Target, a STAS domain-containing protein: MTFFPTPHDLPECTLLGFPSEIDLSNADVVLVGALDVVDARRDRLRLLVLDLTRTHFMDSQGVRVIAGLRVRLPRPAQLRVAARPEGMASRVLELTGMRRDVPVYDNLAEAIES

Starting antibody Fv: VH: QVQLQESGPGLVKPSETLSLTCTVSGFLDDLSDYHWVRQAPGKGLEWLGVIIIFGYTFYNTPFTSRLTISVDTSKNQFSLKLSSVTAADTAVYYCARDSLRDSIHWGQGTLVTVSS VL: EIVLTQSPDFQSVTPKEKVTITCRASQSIHKSLHWYQQKPDQSPKLLIKHASTLVSGIPSRFSGSGSGTDFTLTINSLEAEDAATYYCQQSFNPKGTFGQGTKLEIK

Here is the predicted structure of the unmutated complex.
């Protein structure tokens, strides 16, 4: 059984794997889990990358999750998102204006390396 | 168990700013969104805006130039300011808390009349 | 902008009958649709979340169905206390807009 978000530490960042769908049924679990990952790493965390490349559905609850992380992430750590171009997560982030505050990349490699 | 209470002036003059405060029992928790909704007499519910904990706001399109929603965590309050009001802004105003861990809770509503 | 259109606007109903209210979204919103009940001089009360999930404490005579653009609230065996105005609301985007409402009155 896979629990989300799934953390994976790399030399450059911490990755958080997001579920295939984010809505009212799981947004609380995803946000709380992500905040626990952030809190456990504190000042060691330089870059947090949210992996939404396998997320094919996201409604406003997903926006709440990302916004909550953005607000709670301690400076100077950065937040980036990887999401498929033309995918729903990418579109929702564009339509809500979240892209102005959170850089969104077409794949994980670009999100990590930029 | 969470209780929300709207407060503010019941009468506001045209062209002035309508200002309301919602007080939340306990504390403003960081897994919640705080909404303002209104209902003109005899009309339906109209969603005004939301503040996602401590930062992000989204406003209904007709209100983007006139509406500000803000939070004061030290007072467990969030607030609405609607500028340049007209008689069309007469309504019952509701605040609501939508918690990821709990069901949505509504205030009782407060009538605001815009009249000379 | 997502527009929710309810039908009918008004319905006069008889107790114990089955009542159906519809909500149509102007674009697909998957299951990000919720149903509220509002009685006169009261705050809205959430009945159904996420198209079909009955909220705890709400009588089982209420049910919701649909996905995409077409959604239905059903009241099986209407009771007199169900006279109220019913609203759908979307959460597909953060601008939580409501339908125009459906008023149910007892014959």
């Amino acid at each position: 059984m896979t629990f989300f978000p799934t953390p994976h530490d790399l030399p450059e960042c911490t990755l958080l794997g997001f579920p295939s769908e984010i809505d009212l049924s799981n947004a609380d679990v995803v946000l709380v889990g992500a905040l626990d990952v952030v809190d456990a790493r504190r000042d060691r965390l330089r870059l947090l990358v949210l992996d939404l490349t396998r997320t094919h559905f996201m409604d406003s609850q997903g926006v709440r999750v990302i916004a909550g992380l953005r607000v709670r992430l301690p400076r100077p750590a950065q937040l980036r998102v990887a999401a498929r171009p033309e995918g729903m997560a990418s579109r929702v982030l564009e339509l809500t204006g979240m892209r102005r505050d959170v850089p969104v990349y077409d794949n994980l490699a670009e999100a990590i390396e930029s | 168990q969470v209780q929300l209470q709207e407060s503010g002036p019941g009468l506001v003059k045209p062209s002035e700013t309508l200002s309301l405060t919602c007080t939340v029992s306990g504390f403003l928790d960081d897994l919640s969104d705080y909404h303002w909704v209104r209902q003109a007499p005899g009309k339906g519910l109209e969603w005004l805006g939301v503040i996602i904990i401590f930062g992000y706001t989204f406003y209904n399109t007709p209100f983007t130039s006139r509406l500000t929603i803000s939070v004061d965590t030290s007072k467990n309050q969030f607030s609405l300011k609607l500028s340049s009001v007209t008689a069309a802004d007469t309504a019952v105003y509701y605040c609501a808390r939508d918690s990821l861990r709990d069901s949505i809770h509504w205030g009782q509503g407060t009538l605001v009349t815009v009249s000379s | 902008e997502i527009v929710l259109t309810q039908s009918p606007d008004f319905q006069s109903v008889t107790p114990k009958e089955k009542v159906t209210i519809t909500c149509r979204a102007s674009q697909s919103i998957h299951k990000s649709l919720h149903w509220y009940q509002q009685k006169p001089d009261q705050s809205p009360k959430l009945l159904i979340k996420h198209a079909s999930t009955l909220v705890s404490g709400i009588p089982s005579r209420f049910s919701g169905s649909g996905s995409g653009t077409d959604f239905t609230l059903t009241i099986n065996s209407l009771e007199a206390e169900d006279a109220a105005t019913y609203y759908c609301q979307q959460s597909f985007n953060p601008k939580g807009t409501f339908g125009q409402g459906t008023k149910l009155e007892i014959k």

The site is mostly helical, with adjoining loops. It presents basic side chains (Arg64, Arg70, Arg72), acidic ones (including Asp23, Asp59 and Asp101) and nonpolar surface (including Leu24, Phe57, Ala67, Val71, Met88 and Met98). Binder residues carry the prefix H: or L: for the heavy or light chain, and target residues have none. Numbering is sequential along each chain. All structures and binding outcomes here come from computation, and none is measured. Each round is compared with the baseline, the best design up to that point.

Round 1 tests L:P94A in CDR-L3, where the proline rests against Ser60 and Thr96. The variant ranks far worse than the starting design, and no reliable bound structure is predicted. Proline both supplies nonpolar surface and restricts the backbone, so its ring may hold the loop in a shape that fits the target.

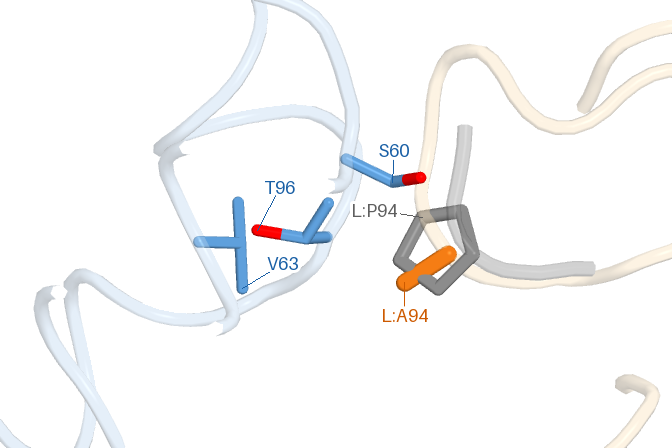
L:P94A is shown near Ser60, Val63 and Thr96, with the old side chain gray, the new one orange and target residues blue. Each close-up shows one of several predicted models, with close polar atoms joined by dashes; the text goes by what most predictions agree on, which may be fewer bonds.

Round 2 makes H:Y56N in CDR-H2. The tyrosine lies against Ala67, Met98 and Asp101 and hydrogen-bonds to Asp101. Computed binding goes down sharply, and the binder's placement becomes uncertain. Asparagine can form hydrogen bonds, but it probably lacks the reach and broad face needed to cover this patch.

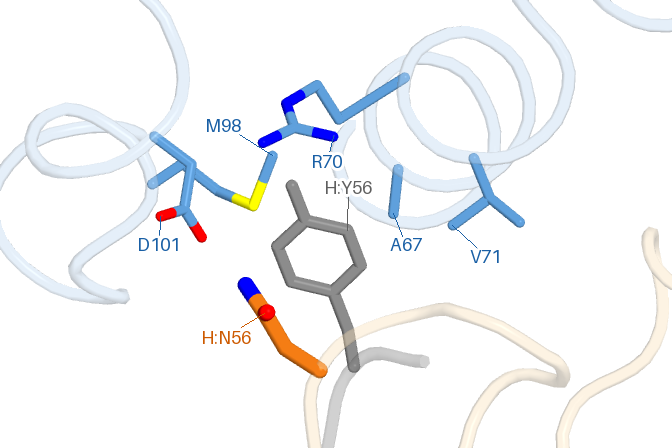
H:Y56N is laid onto the baseline pose beside Ala67, Met98 and Asp101.

Round 3 introduces H:L100Y in CDR-H3, at a leucine in contact with Arg64. The change is expected to reduce affinity greatly. No dependable pose emerges to show why, although a larger, rigid ring could crowd Arg64, which also forms salt bridges with H:Asp33 and H:Asp98.

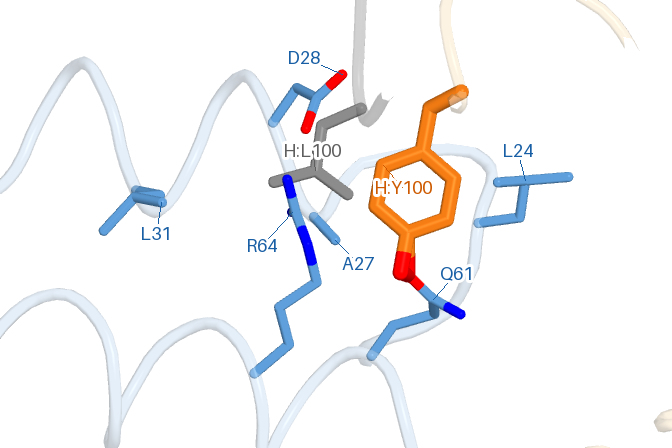
H:L100Y is shown with Leu24, Ala27, Asp28, Leu31, Gln61 and Arg64.

Round 4 returns to the proline touching Ser60 and Thr96, with L:P94T. This variant is far inferior by the score and has no well-defined binding mode. Since neither alanine nor the branched, polar threonine substitutes, the proline ring itself seems to matter.

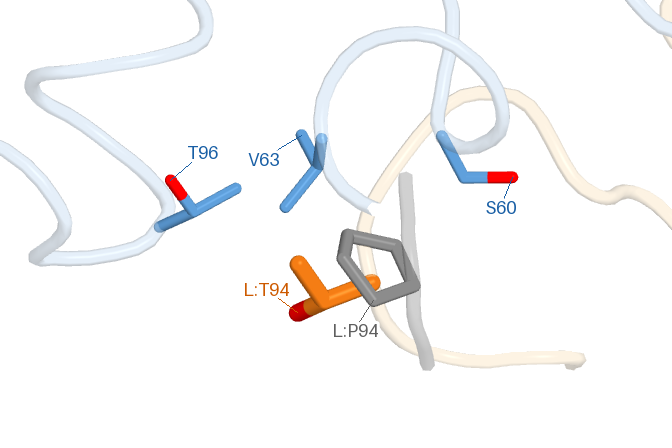
L:P94T is laid onto the baseline pose beside Ser60, Val63 and Thr96.

Round 5 examines H:R101Y in CDR-H3, where the arginine only grazes Asp28 and Val32. The design ranks far worse, and the complex cannot be modelled with confidence. Such light contacts do not explain the loss. The arginine may support the loop's shape or offer a useful positive charge near Asp28.

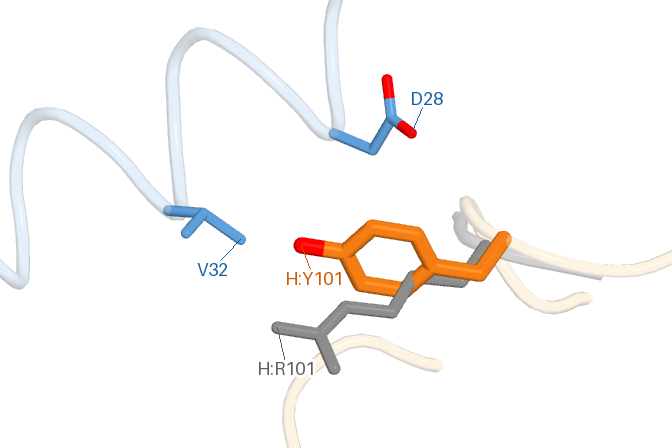
H:R101Y is laid onto the baseline pose beside Asp28 and Val32.

Round 6 makes H:G55E in CDR-H2, at a glycine with no consistent target contact. Computed binding goes up, and the variant becomes the baseline. The glutamate forms a salt bridge with Arg70, while H:Leu31 gains contact with Gly68. The likely benefit is a charge pair at a position that previously had no side chain to offer.

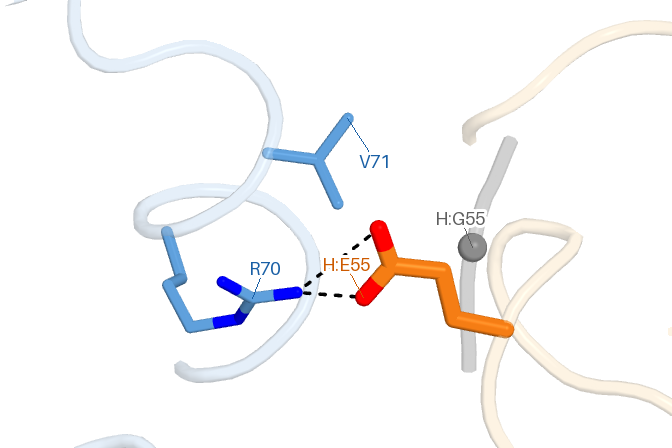
H:G55E is shown with Arg70 and Val71.

Round 7 tests H:Y56R. In the new baseline, the tyrosine contacts Ala67, Met98 and Asp101 and hydrogen-bonds to both Arg70 and Asp101. The variant is far inferior by the score and yields no trustworthy pose. Arginine could in principle pair with Asp101, but it removes the aromatic ring and may bring positive charge too near Arg70.

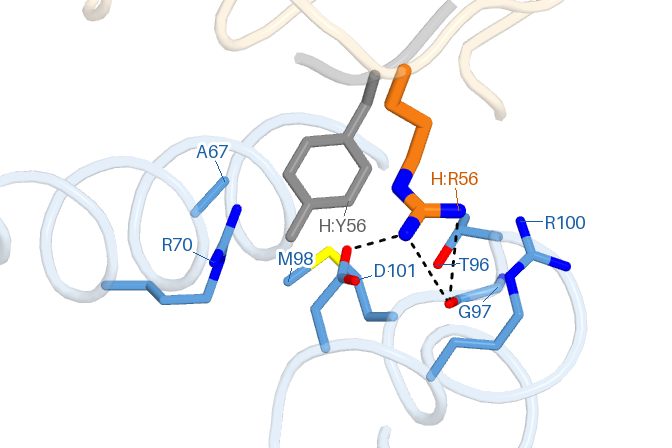
H:Y56R is shown with Ala67, Arg70, Met98, Arg100 and Asp101.

Round 8 introduces L:F92P in CDR-L3. The phenylalanine sits against Phe57 and Met88, and its backbone hydrogen-bonds to that of Ser60. A large reduction in affinity is expected, and the bound arrangement is unresolved. Proline has neither an aromatic ring nor a backbone NH, and it may bend the loop, so both packing and backbone pairing could suffer.

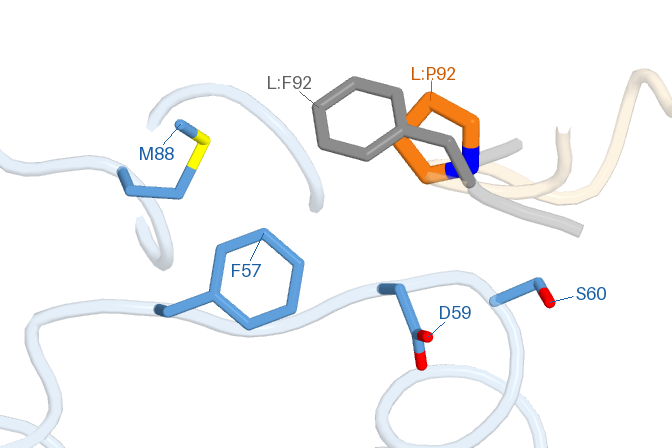
L:F92P is shown with Phe57, Asp59, Ser60 and Met88.

Round 9 examines H:S32D in CDR-H1, where the serine makes only marginal contact with Arg64. The variant ranks far better and is carried forward. The aspartate still only brushes Arg64, but H:Asp29 gains a salt bridge with Arg72, while H:Tyr56 loses contact with Ala67. The direct contact does not account for the gain. Extra negative charge may suit this arginine-rich surface or reposition the loop.

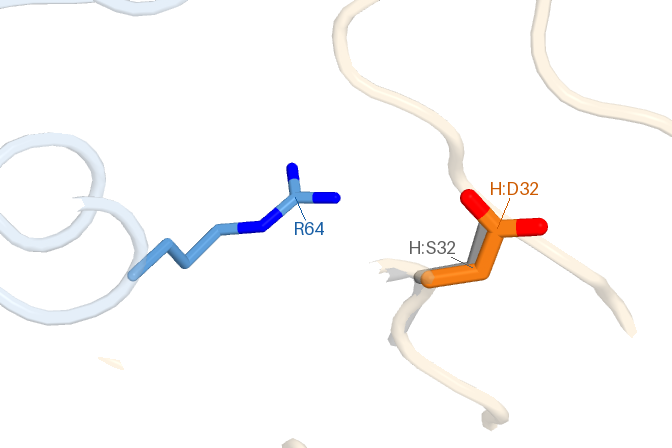
H:S32D is shown with Arg64.

Round 10 makes H:L31D at the neighboring leucine, which lies against Gly68 and Arg72. Computed binding goes down steeply. The aspartate forms a salt bridge with Arg72 and a backbone hydrogen bond with Arg64, and H:Tyr56 touches Ala67 again. However, the salt bridges from H:Asp29 to Arg72 and from H:Asp98 to Arg64 disappear. The new polar contacts apparently cannot repay the loss of those pairs and of the leucine's nonpolar packing.

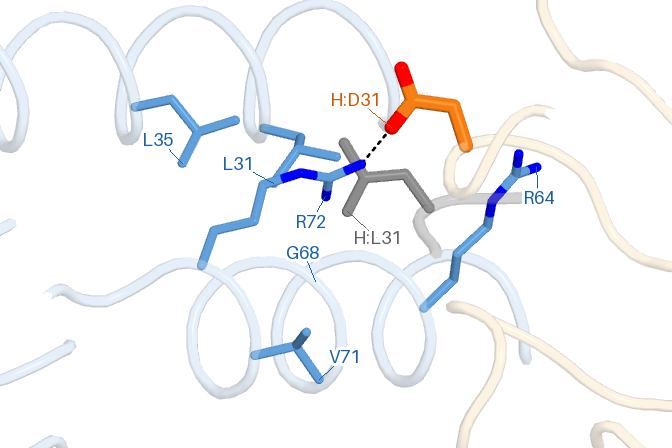
H:L31D is shown with the target's Leu31, Leu35, Arg64, Gly68, Val71 and Arg72.

Round 11 tests L:K49Y at a framework lysine that touches Leu24. The design ranks worse. Tyrosine keeps the Leu24 contact, but L:Phe92 no longer meets Met88. The bulkier ring may shift how the light chain sits, without adding an interaction in return.

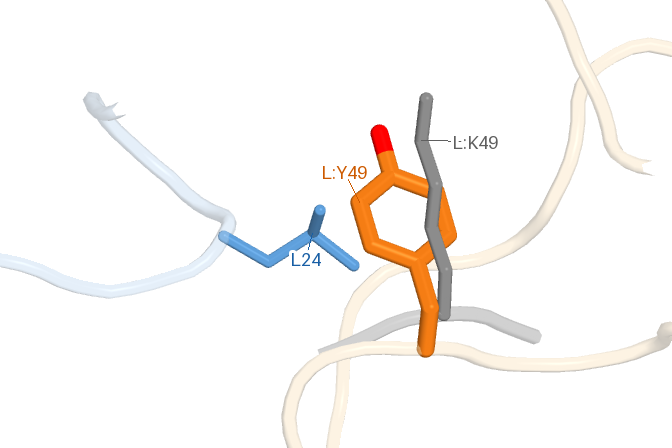
L:K49Y is shown with Leu24.

Round 12 introduces H:I53A in CDR-H2, where the isoleucine contacts Ala67 and Val71. The variant is far superior by the score and becomes the baseline. Alanine retains both contacts, H:Asp30 now packs against Arg72, and H:Tyr56 regains Ala67. The smaller side chain plausibly lets the heavy-chain loops settle closer to the helix.

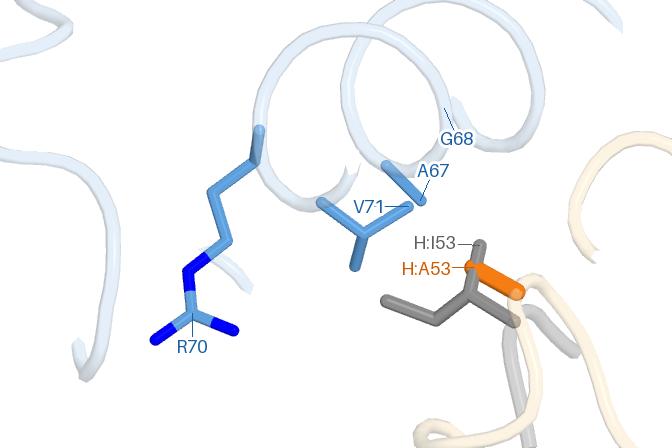
H:I53A is shown with Ala67, Gly68, Arg70 and Val71.

Round 13 examines L:H30K in CDR-L1, at a histidine resting on Phe57. Computed binding is about the same, so the baseline stays. Lysine preserves the Phe57 contact and adds a salt bridge with Glu21. The cost of desolvating and ordering a flexible side chain may cancel the benefit of that pair.

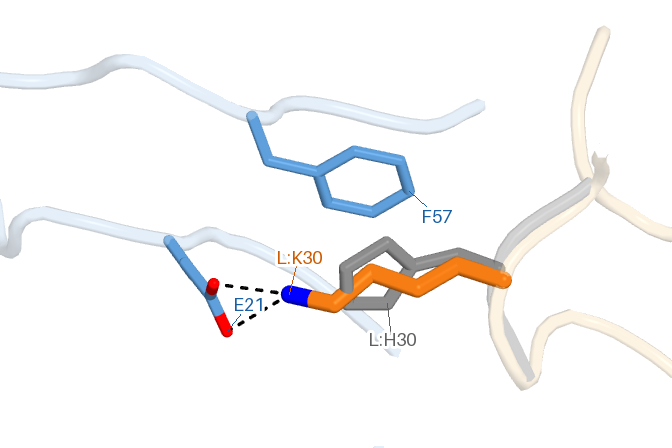
L:H30K is shown with Glu21 and Phe57.

Round 14 makes H:Y56W, replacing the tyrosine that covers Ala67, Met98 and Asp101 and hydrogen-bonds to Asp101. The variant ranks about level with the baseline and is not adopted. Tryptophan keeps these interactions and also reaches Arg70 and Val71. Elsewhere, H:Arg101 packs against Asp28, and H:Glu55 is no longer close to the like charge of Asp101. Given the asparagine and arginine results, an aromatic ring with a hydrogen-bond donor seems to be what counts, with little return from extra surface.

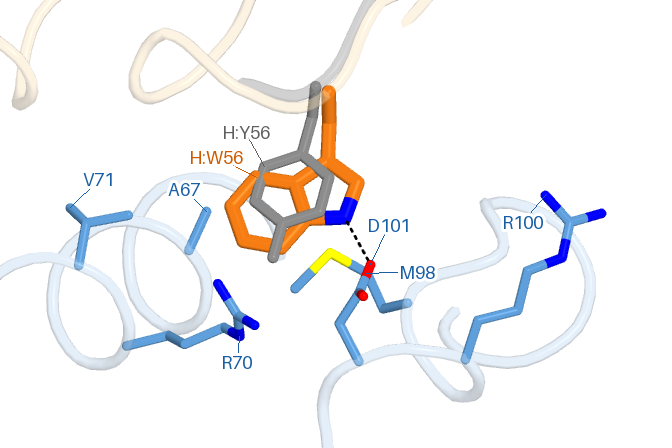
H:Y56W is shown with Ala67, Arg70, Val71, Met98 and Asp101.

Round 15 tests H:D29G in CDR-H1, where the aspartate forms a salt bridge with Arg72. Expected affinity is essentially unchanged, and the baseline is retained. Glycine makes no lasting target contact. The bridge may be dispensable because H:Asp30 also pairs with Arg72, which suggests that it is not the whole reason for the gain in round 9.

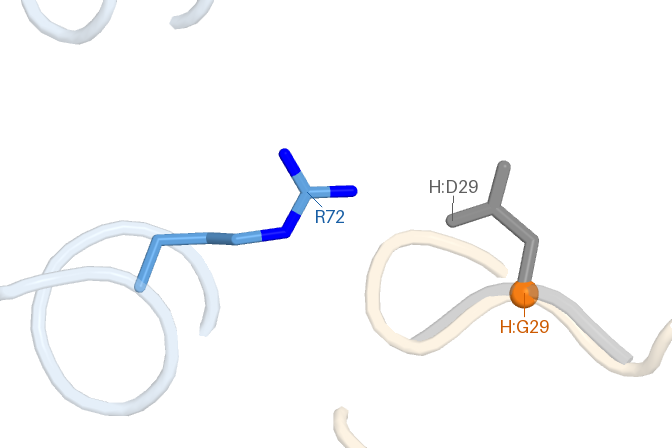
H:D29G is shown with Arg72.

The best design overall carries H:S32D + H:I53A + H:G55E. It ranks far better than the start, and its interface is predicted with confidence.

Final sequence: VH: QVQLQESGPGLVKPSETLSLTCTVSGFLDDLDDYHWVRQAPGKGLEWLGVIIAFEYTFYNTPFTSRLTISVDTSKNQFSLKLSSVTAADTAVYYCARDSLRDSIHWGQGTLVTVSS VL: EIVLTQSPDFQSVTPKEKVTITCRASQSIHKSLHWYQQKPDQSPKLLIKHASTLVSGIPSRFSGSGSGTDFTLTINSLEAEDAATYYCQQSFNPKGTFGQGTKLEIK

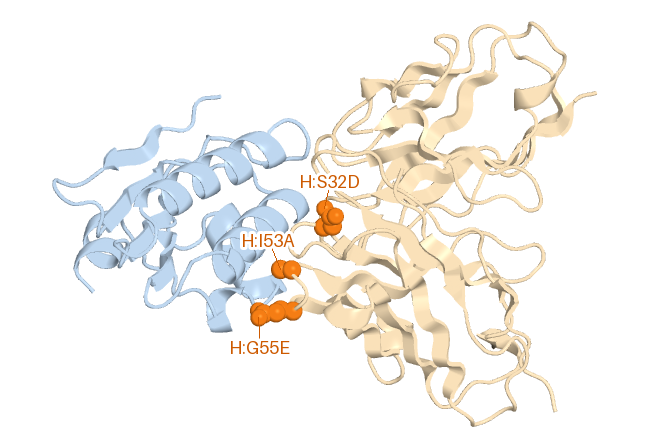
The whole final complex is shown with the target pale blue, the binder pale orange and the side chains that differ from the start as orange spheres.

Against this target, the predictions favor acidic heavy-chain loops facing the arginines. H:Asp33 and H:Asp98 pair with Arg64, H:Glu55 with Arg70, and H:Asp30 with Arg72. H:Asp32 helps despite little direct contact, whereas H:Asp29 appears optional. Among these charges, the preferred residues are leucine at H:31 and H:100, a small side chain at H:53, tyrosine or tryptophan at H:56, and arginine at H:101. In the light chain, L:Phe92 and L:Pro94 cover Phe57, Met88 and Thr96 while the CDR-L3 backbone hydrogen-bonds to Ser60, and L:30 accepts histidine or lysine.

The predictions disfavor disturbing that CDR-L3 arrangement, removing the aromatic ring at H:56, trading H:Leu31 for an acid, and placing tyrosine at H:100, H:101 or L:49. An added salt bridge or a larger contact surface does not by itself raise computed binding, so new interactions are best sought where they leave the existing packing and charge pairs intact.